Biochemist: The target is SsrA-binding protein from Anaplasmataceae.

Target sequence: MEIIVENRKAKFEYFILEEFEAGLVLLGSEVKSLRERKANISDAYVIERNMEMWLHNMHISEYKSATRTNHRPKRDRKLLLHKKEINKLIGQIKTTGITVIPLSVYFNNKGLAKTKIAIVKGKKLYDKRATIKQREWDREKRRISKNNF

Starting minibinder: EDEATRLMREGRRLIKERTGIEIRLGPDPDDQEYQIQALEVLIRALKKLPPSPERDDLIARMKKYIKENSQ

Predicted complex (target, then binder):
């Protein structure tokens, strides 16, 4: 397994709920750029289109030796997933506070391009909700204490 | 060589010959669900080519495979 790119900020910004391996449909020029590690998934996420999963906002730089056929760096790229996985992801994408993001892109032992995607929940939104509830409880406790005196 | 792998190779070859674009598919060879999805990608790409008997025959064979193997 050869890891090409990782979303290093994901573990700081999200709780990772579930991970999946997906196939990634690429162009020949994109594979060449990936082998040079000229890609970025930091802002990428998975979208649903007609019951299919697509990797949106992944950047793969143009391959400078490809003079006639190259790729759009941010084109949407189809993900290959099992039907049960697709059905679960469609349900999760619709859930408030949930998104699906790529964690890494790699080549497996057979040289096939894969991405590890994850269902994630934002830590800042989650932490904000917990903090607000804790502040409300603390205020209620203080009010009770004042009355007990 | 199984039929899905042959169809994918034929589709990739025709698209590369007509456009210069090489499509790299990521399905494991033994994963039929991935192979079917890969064939669907190739059908969409083939439909962007000008109509021809070779294109139309290949699309028809891919569609037949998908119909017979979708469960």
């Amino acid at each position: 397994m050869e890891i090409i790119v990782e979303n290093r900020k994901a573990k700081f910004e999200y709780f990772i709920l579930e991970e999946f391996e997906a196939g990634l449909v690429l162009l020949g020029s994109e594979v060449k750029s990936l082998r040079e590690r000229k890609a970025n998934i930091s802002d990428a996420y998975v979208i649903e289109r007609n019951m299919e999963m697509w990797l949106h906002n992944m950047h793969i730089s143009e391959y400078k030796s490809a003079t006639r056929t190259n790729h759009r760096p941010k084109r949407d790229r189809k993900l290959l997933l099992h039907k049960k996985e697709i059905n679960k992801l469609i349900g999760q994408i619709k859930t408030t506070g949930i998104t699906v993001i790529p964690l890494s892109v790699y080549f497996n032992n057979k040289g096939l391009a894969k991405t590890k995607i994850a269902i994630v929940k934002g830590k800042k939104l989650y932490d904000k909700r917990a903090t607000i509830k804790q502040r409300e409880w603390d205020r209620e406790k203080r009010r009770i204490s004042k009355n007990n005196f | 060589e199984d039929e899905a792998t042959r169809l994918m190779r034929e589709g990739r070859r025709l698209i590369k010959e007509r456009t210069g674009i090489e499509i790299r598919l990521g399905p494991d060879p033994d994963d039929q669900e991935y192979q079917i999805q890969a064939l669907e990608v190739l059908i969409r790409a083939l439909k962007k080519l000008p109509p021809s008997p070779e294109r139309d025959d290949l699309i028809a064979r891919m569609k037949k495979y998908i119909k017979e193997n979708s469960q």

All structures and changes in binding discussed here are predictions, not measurements. What do the binder mutations I21Q, L25F and Y34I do?

Structural biologist: Predicted affinity is much higher, making this the best design so far. The binder's loop residue Gln21 rests against target Leu27 and Thr69, which isoleucine only grazed, and its strand residue Phe25 stays on target Val25. In the binder's second helix, Ile34 still covers target Leu80, Leu81 and His82, but loses tyrosine's hydrogen bond to the Leu80 backbone. Better packing may outweigh that loss, though no single mutation can take the credit.

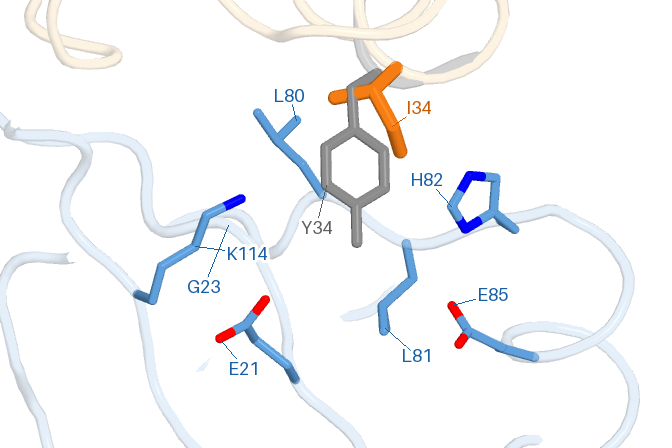
Y34I near target Leu80, Leu81 and His82, with the old side chain gray, the new one orange and target residues blue. In every panel, a dashed line is a polar contact in that particular model; the description keeps to bonds found in a majority of the models.

Biochemist: Building on that, what about I34V, V41I and R44K?

Structural biologist: They are expected to hurt badly. These helix positions faced target Leu80, Val25 and Glu52, respectively. The mutant cannot be placed reliably on the target, so contacts cannot explain the drop.

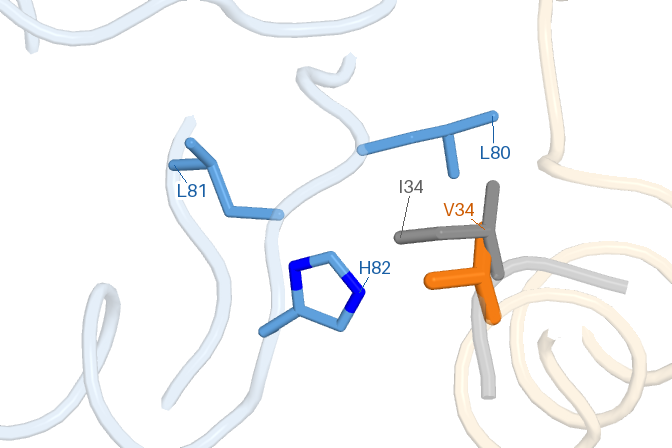
I34V beside target Leu80, Leu81 and His82.

Biochemist: And T19V, F25Y and E33P?

Structural biologist: Predicted affinity is far lower, with no dependable binding arrangement. Binder Glu33 hydrogen-bonded to the backbone of target Lys83. Proline's side chain cannot do that, which may contribute.

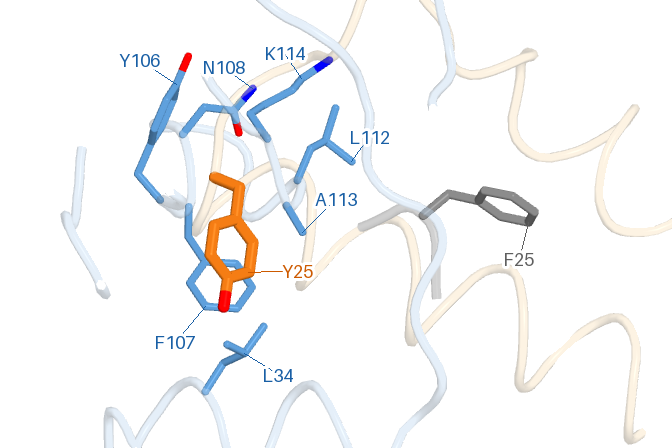
F25Y, overlaid on the earlier design's pose, with target Tyr106, Leu112 and Lys114.

Biochemist: How do Q21N, E33W and Q37W fare?

Structural biologist: Much lower predicted affinity, and the placement is uncertain. Binder Glu33 and Gln37 bonded to the target backbone at Lys83 and Leu81, and two bulky tryptophans may fit poorly there.

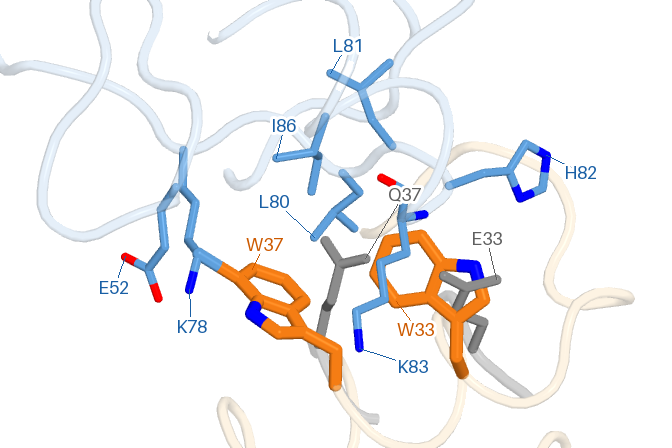
Q37W and E33W near target Leu81, His82 and Lys83.

Biochemist: What about Q21K, D31E and E33F?

Structural biologist: Expect them to hurt greatly. The binder shifts, its Lys21 loses target Thr69, and its Glu31 lacks aspartate's hydrogen bond to target His82. Binder Phe33 reaches target Ile86, but that apparently does not compensate for the losses, which include the bond to target Lys83.

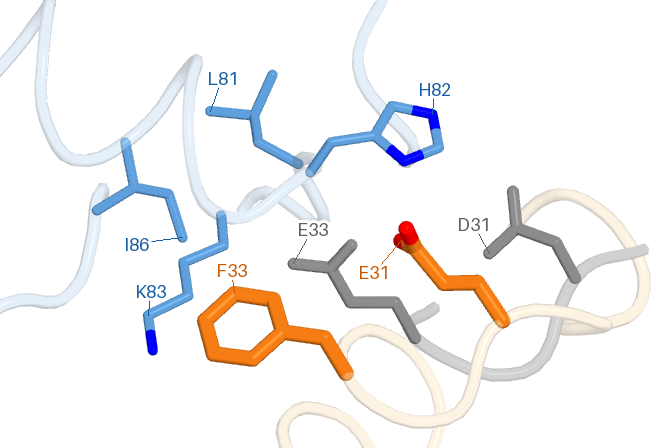
E33F and D31E beside target His82, Lys83 and Ile86.

Biochemist: And the mutant with Q21S, R24Q and F25W?

Structural biologist: Its predicted affinity is far lower. The binder's short Ser21 only brushes target Leu27 and Thr69. Its Gln24 trades side-chain contact with target Leu26 for Leu112, and its Trp25 adds target Leu80, so touching a new residue guarantees nothing.

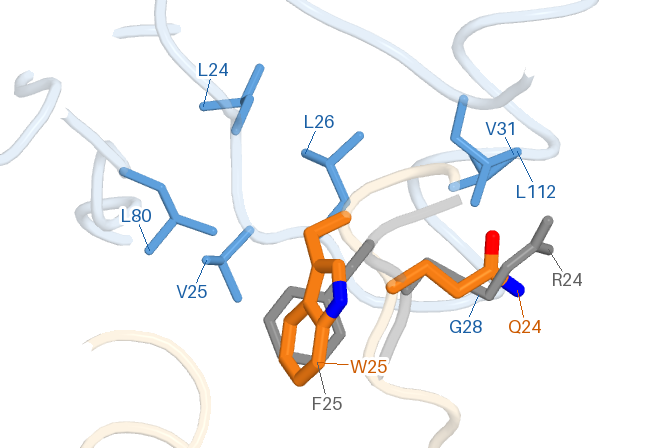
R24Q and F25W with target Val25, Leu26, Leu80 and Leu112.

Biochemist: What happens with R24P, I34M and V41P?

Structural biologist: Predicted affinity falls steeply, and no trustworthy complex emerges. Binder Arg24 paired its backbone with target Leu26. Proline lacks an amide hydrogen, so it could disrupt both that pairing and the helix around binder position 41.

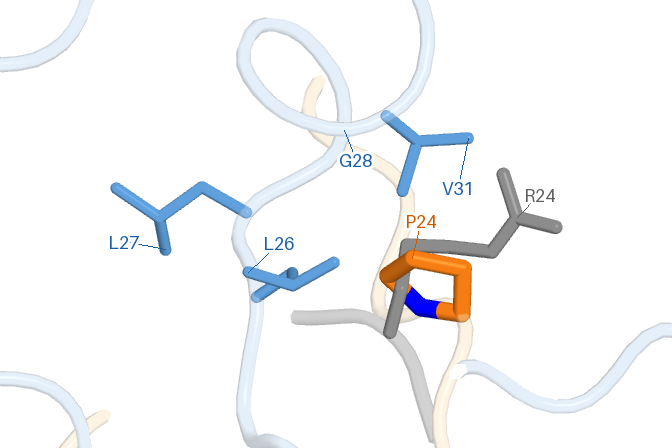
R24P near target Leu26 and Val31.

Biochemist: How about E22R, E33Q and I34L?

Structural biologist: Together they are expected to hurt severely. The replaced residues contacted target Gly28 and the stretch from Leu80 to Lys83. With the new geometry unresolved, the cause is unclear.

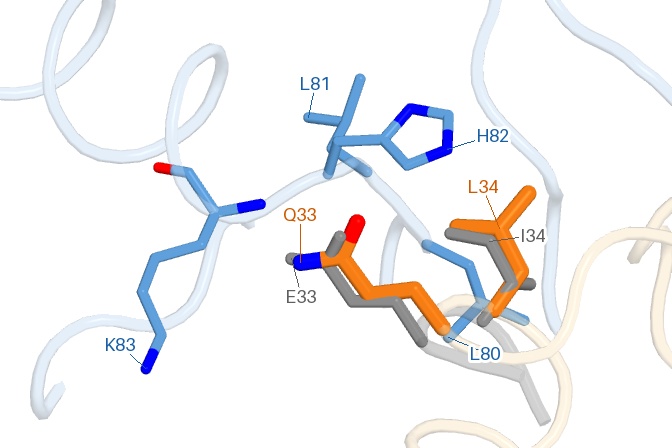
I34L and E33Q beside target Leu80, His82 and Lys83.

Biochemist: And R24K, F25W and A38N?

Structural biologist: Predicted affinity is much lower. Binder Lys24 keeps the backbone bond to target Leu26, but binder Trp25 leaves target Val25. The binder's polar Asn38 skims target Leu80, probably a poor exchange for that hydrophobic contact.

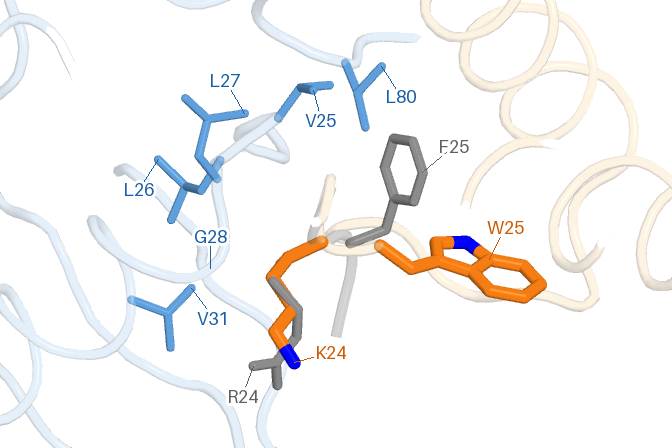
R24K and F25W near target Val25, Leu26 and Val31.

Biochemist: What do P27F, I34L and R44K do?

Structural biologist: Predicted affinity is higher, and this becomes the best design so far. In the binder's loop, Pro27 only grazed target Leu112, whereas Phe27 lies against target Leu80. Binder Gly26 gains a backbone bond to target Leu24, perhaps because removing proline lets the loop adjust. Binder Leu34 keeps isoleucine's partners, and Lys44 keeps the salt bridge to target Glu52. Both appeared in unsuccessful mutants, so a poor combination need not condemn each member.

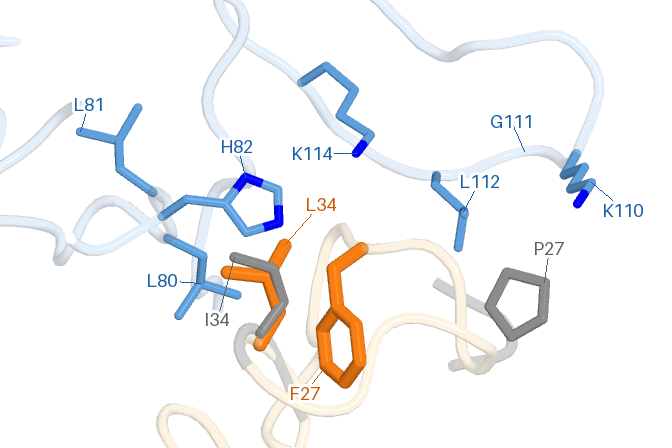
I34L and P27F with target Leu80, His82 and Leu112.

Biochemist: From that design, what about G20A, D28P and L34M?

Structural biologist: They are expected to hurt substantially. Binder Met34 keeps the same neighbors, but Ala20 loses the backbone hydrogen bond to target Thr69, and Pro28 forfeits aspartate's salt bridge to target Lys110. The binder also shifts, suggesting these loop contacts help position it.

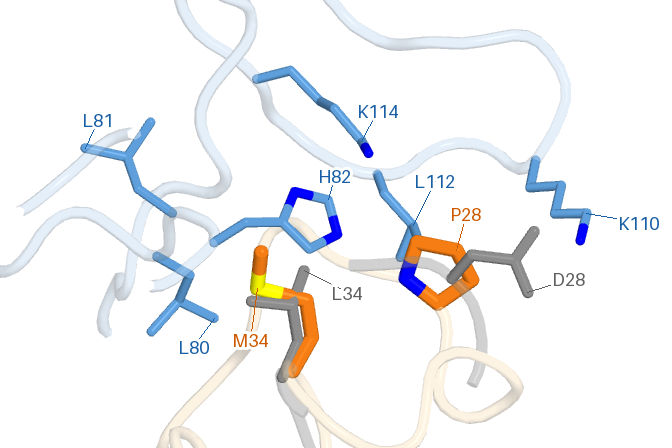
L34M and D28P near target Leu80, His82 and Lys110.

Biochemist: And E22Q, F27Y and Q37S?

Structural biologist: Predicted affinity is about unchanged, so they are not kept. Binder position 22 still bonds to target Gly28 through its backbone, and Tyr27 still covers target Leu80. Binder Ser37 loses the bond to target Leu81, which may therefore be dispensable.

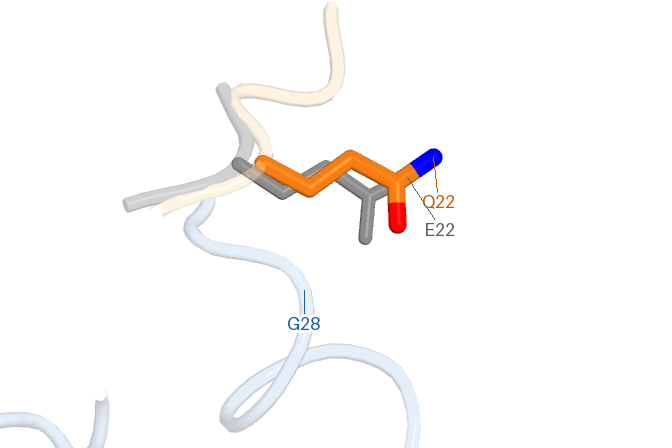
E22Q beside target Gly28.

Biochemist: What of F27Y, L34H and Q37H?

Structural biologist: Here predicted affinity is far lower. Binder His37 preserves the bond to target Leu81, but Tyr27 slips mostly off target Leu80. Binder His34 keeps leucine's partners, though its polar ring may suit the target's two leucines less well.

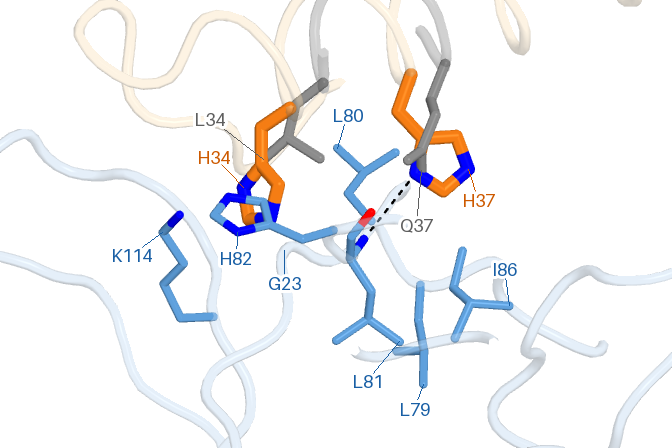
L34H and Q37H near target Leu80, Leu81 and His82.

Biochemist: How do E22L, Q37D and K44N fare?

Structural biologist: They make little difference to predicted affinity and are left behind. The binder keeps its backbone bond to target Gly28 but loses bonds to target Leu81 and Thr69 and the Glu52 salt bridge. New hydrogen bonds from binder Gln21 to target Gly28 and Ser29 may compensate.

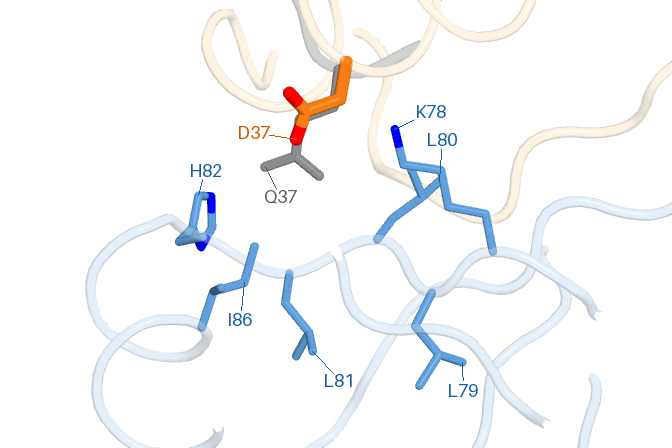
Q37D beside target Lys78, Leu80 and Leu81.

Biochemist: And E22M, R24L and F25W?

Structural biologist: Predicted affinity drops sharply. All three positions keep their main partners, and replacing binder Arg24 even removes a positive charge near target Arg35, so the contacts do not explain it.

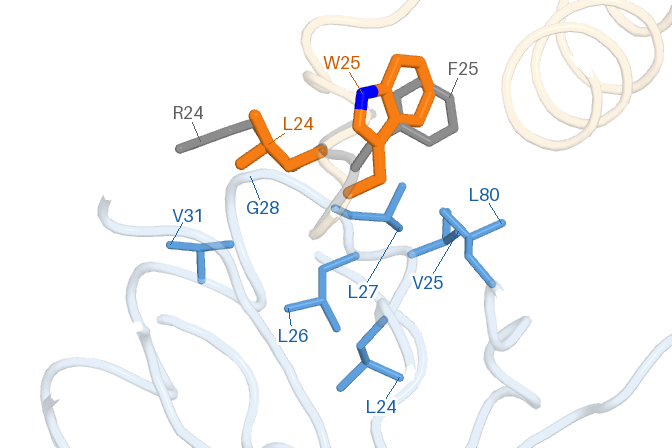
R24L and F25W with target Val25, Val31 and Leu80.

Biochemist: What about R24K, F25P and L34I?

Structural biologist: This set is expected to hurt a great deal. Binder Phe25 sat against target Val25 and Leu80, which proline hardly reaches. The binder's Phe27 also leaves target Leu80 and its Asp28 loses the salt bridge, suggesting a disturbance that spreads into the loop.

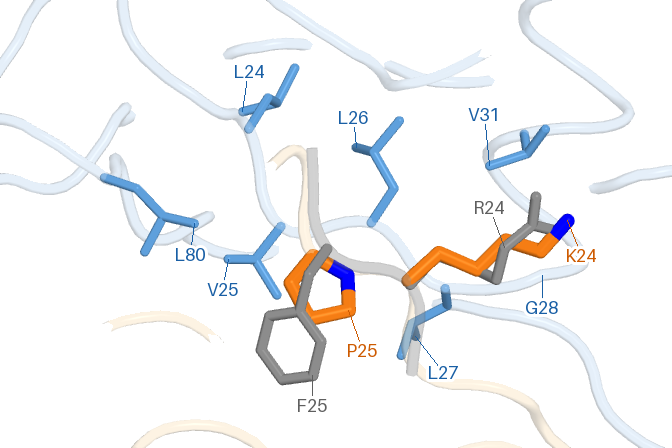
R24K and F25P near target Val25, Leu26 and Leu80.

Biochemist: And K16R, E22P and D28T?

Structural biologist: Predicted affinity is much lower, with no reliable placement. Binder Lys16 had no steady partner, but Pro22 could break the backbone bond to target Gly28, and neutral Thr28 cannot form a salt bridge with target Lys110.

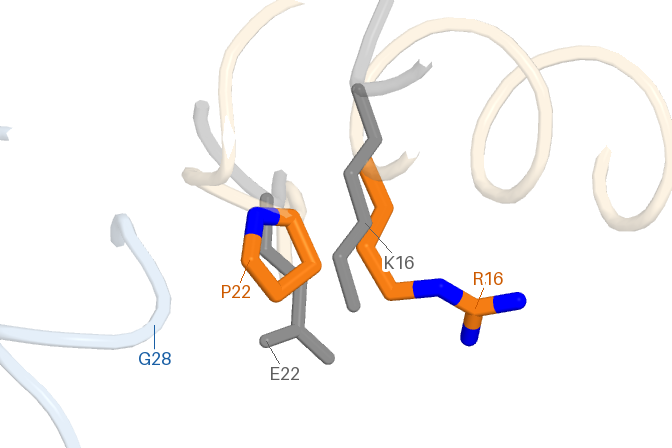
E22P and K16R with target Gly28.

Biochemist: Which design is best overall?

Structural biologist: The one carrying I21Q, L25F, P27F, Y34L and R44K, whose predicted affinity is far higher than the starting design's.

Final sequence: EDEATRLMREGRRLIKERTGQEIRFGFDPDDQELQIQALEVLIKALKKLPPSPERDDLIARMKKYIKENSQ

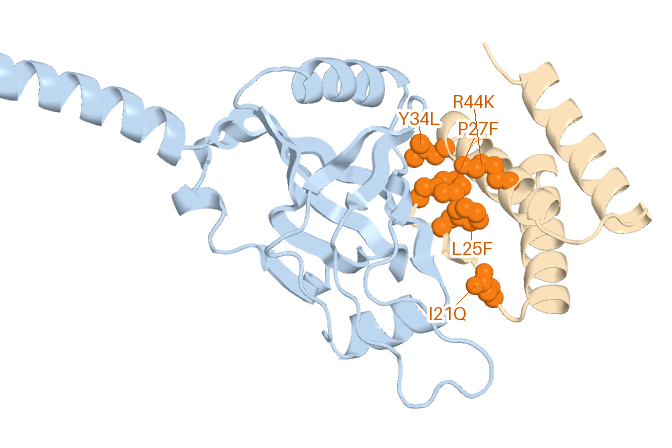
The final complex, with the target pale blue, the binder pale orange and side chains that differ from the start as orange spheres.

Biochemist: So what does this target want from a binder?

Structural biologist: The predictions favor hydrophobic side chains around target Val25 and Leu80: phenylalanine at binder position 25, an aromatic ring at 27, and leucine or isoleucine at 34. They also favor backbone pairing from binder positions 22, 24 and 26 to target Gly28, Leu26 and Leu24. Around these, binder Gln21 meets target Leu27, Asp28 meets target Lys110, and Asp31 and Glu33 bond to target His82 and Lys83. Binder positions 22, 37 and 44 tolerate some variety.

The predictions disfavor new prolines along the interface, large aromatics at binder position 33, and tryptophan at 25 combined with replacing Arg24. Since the mutations always come in groups, each of these preferences remains an inference.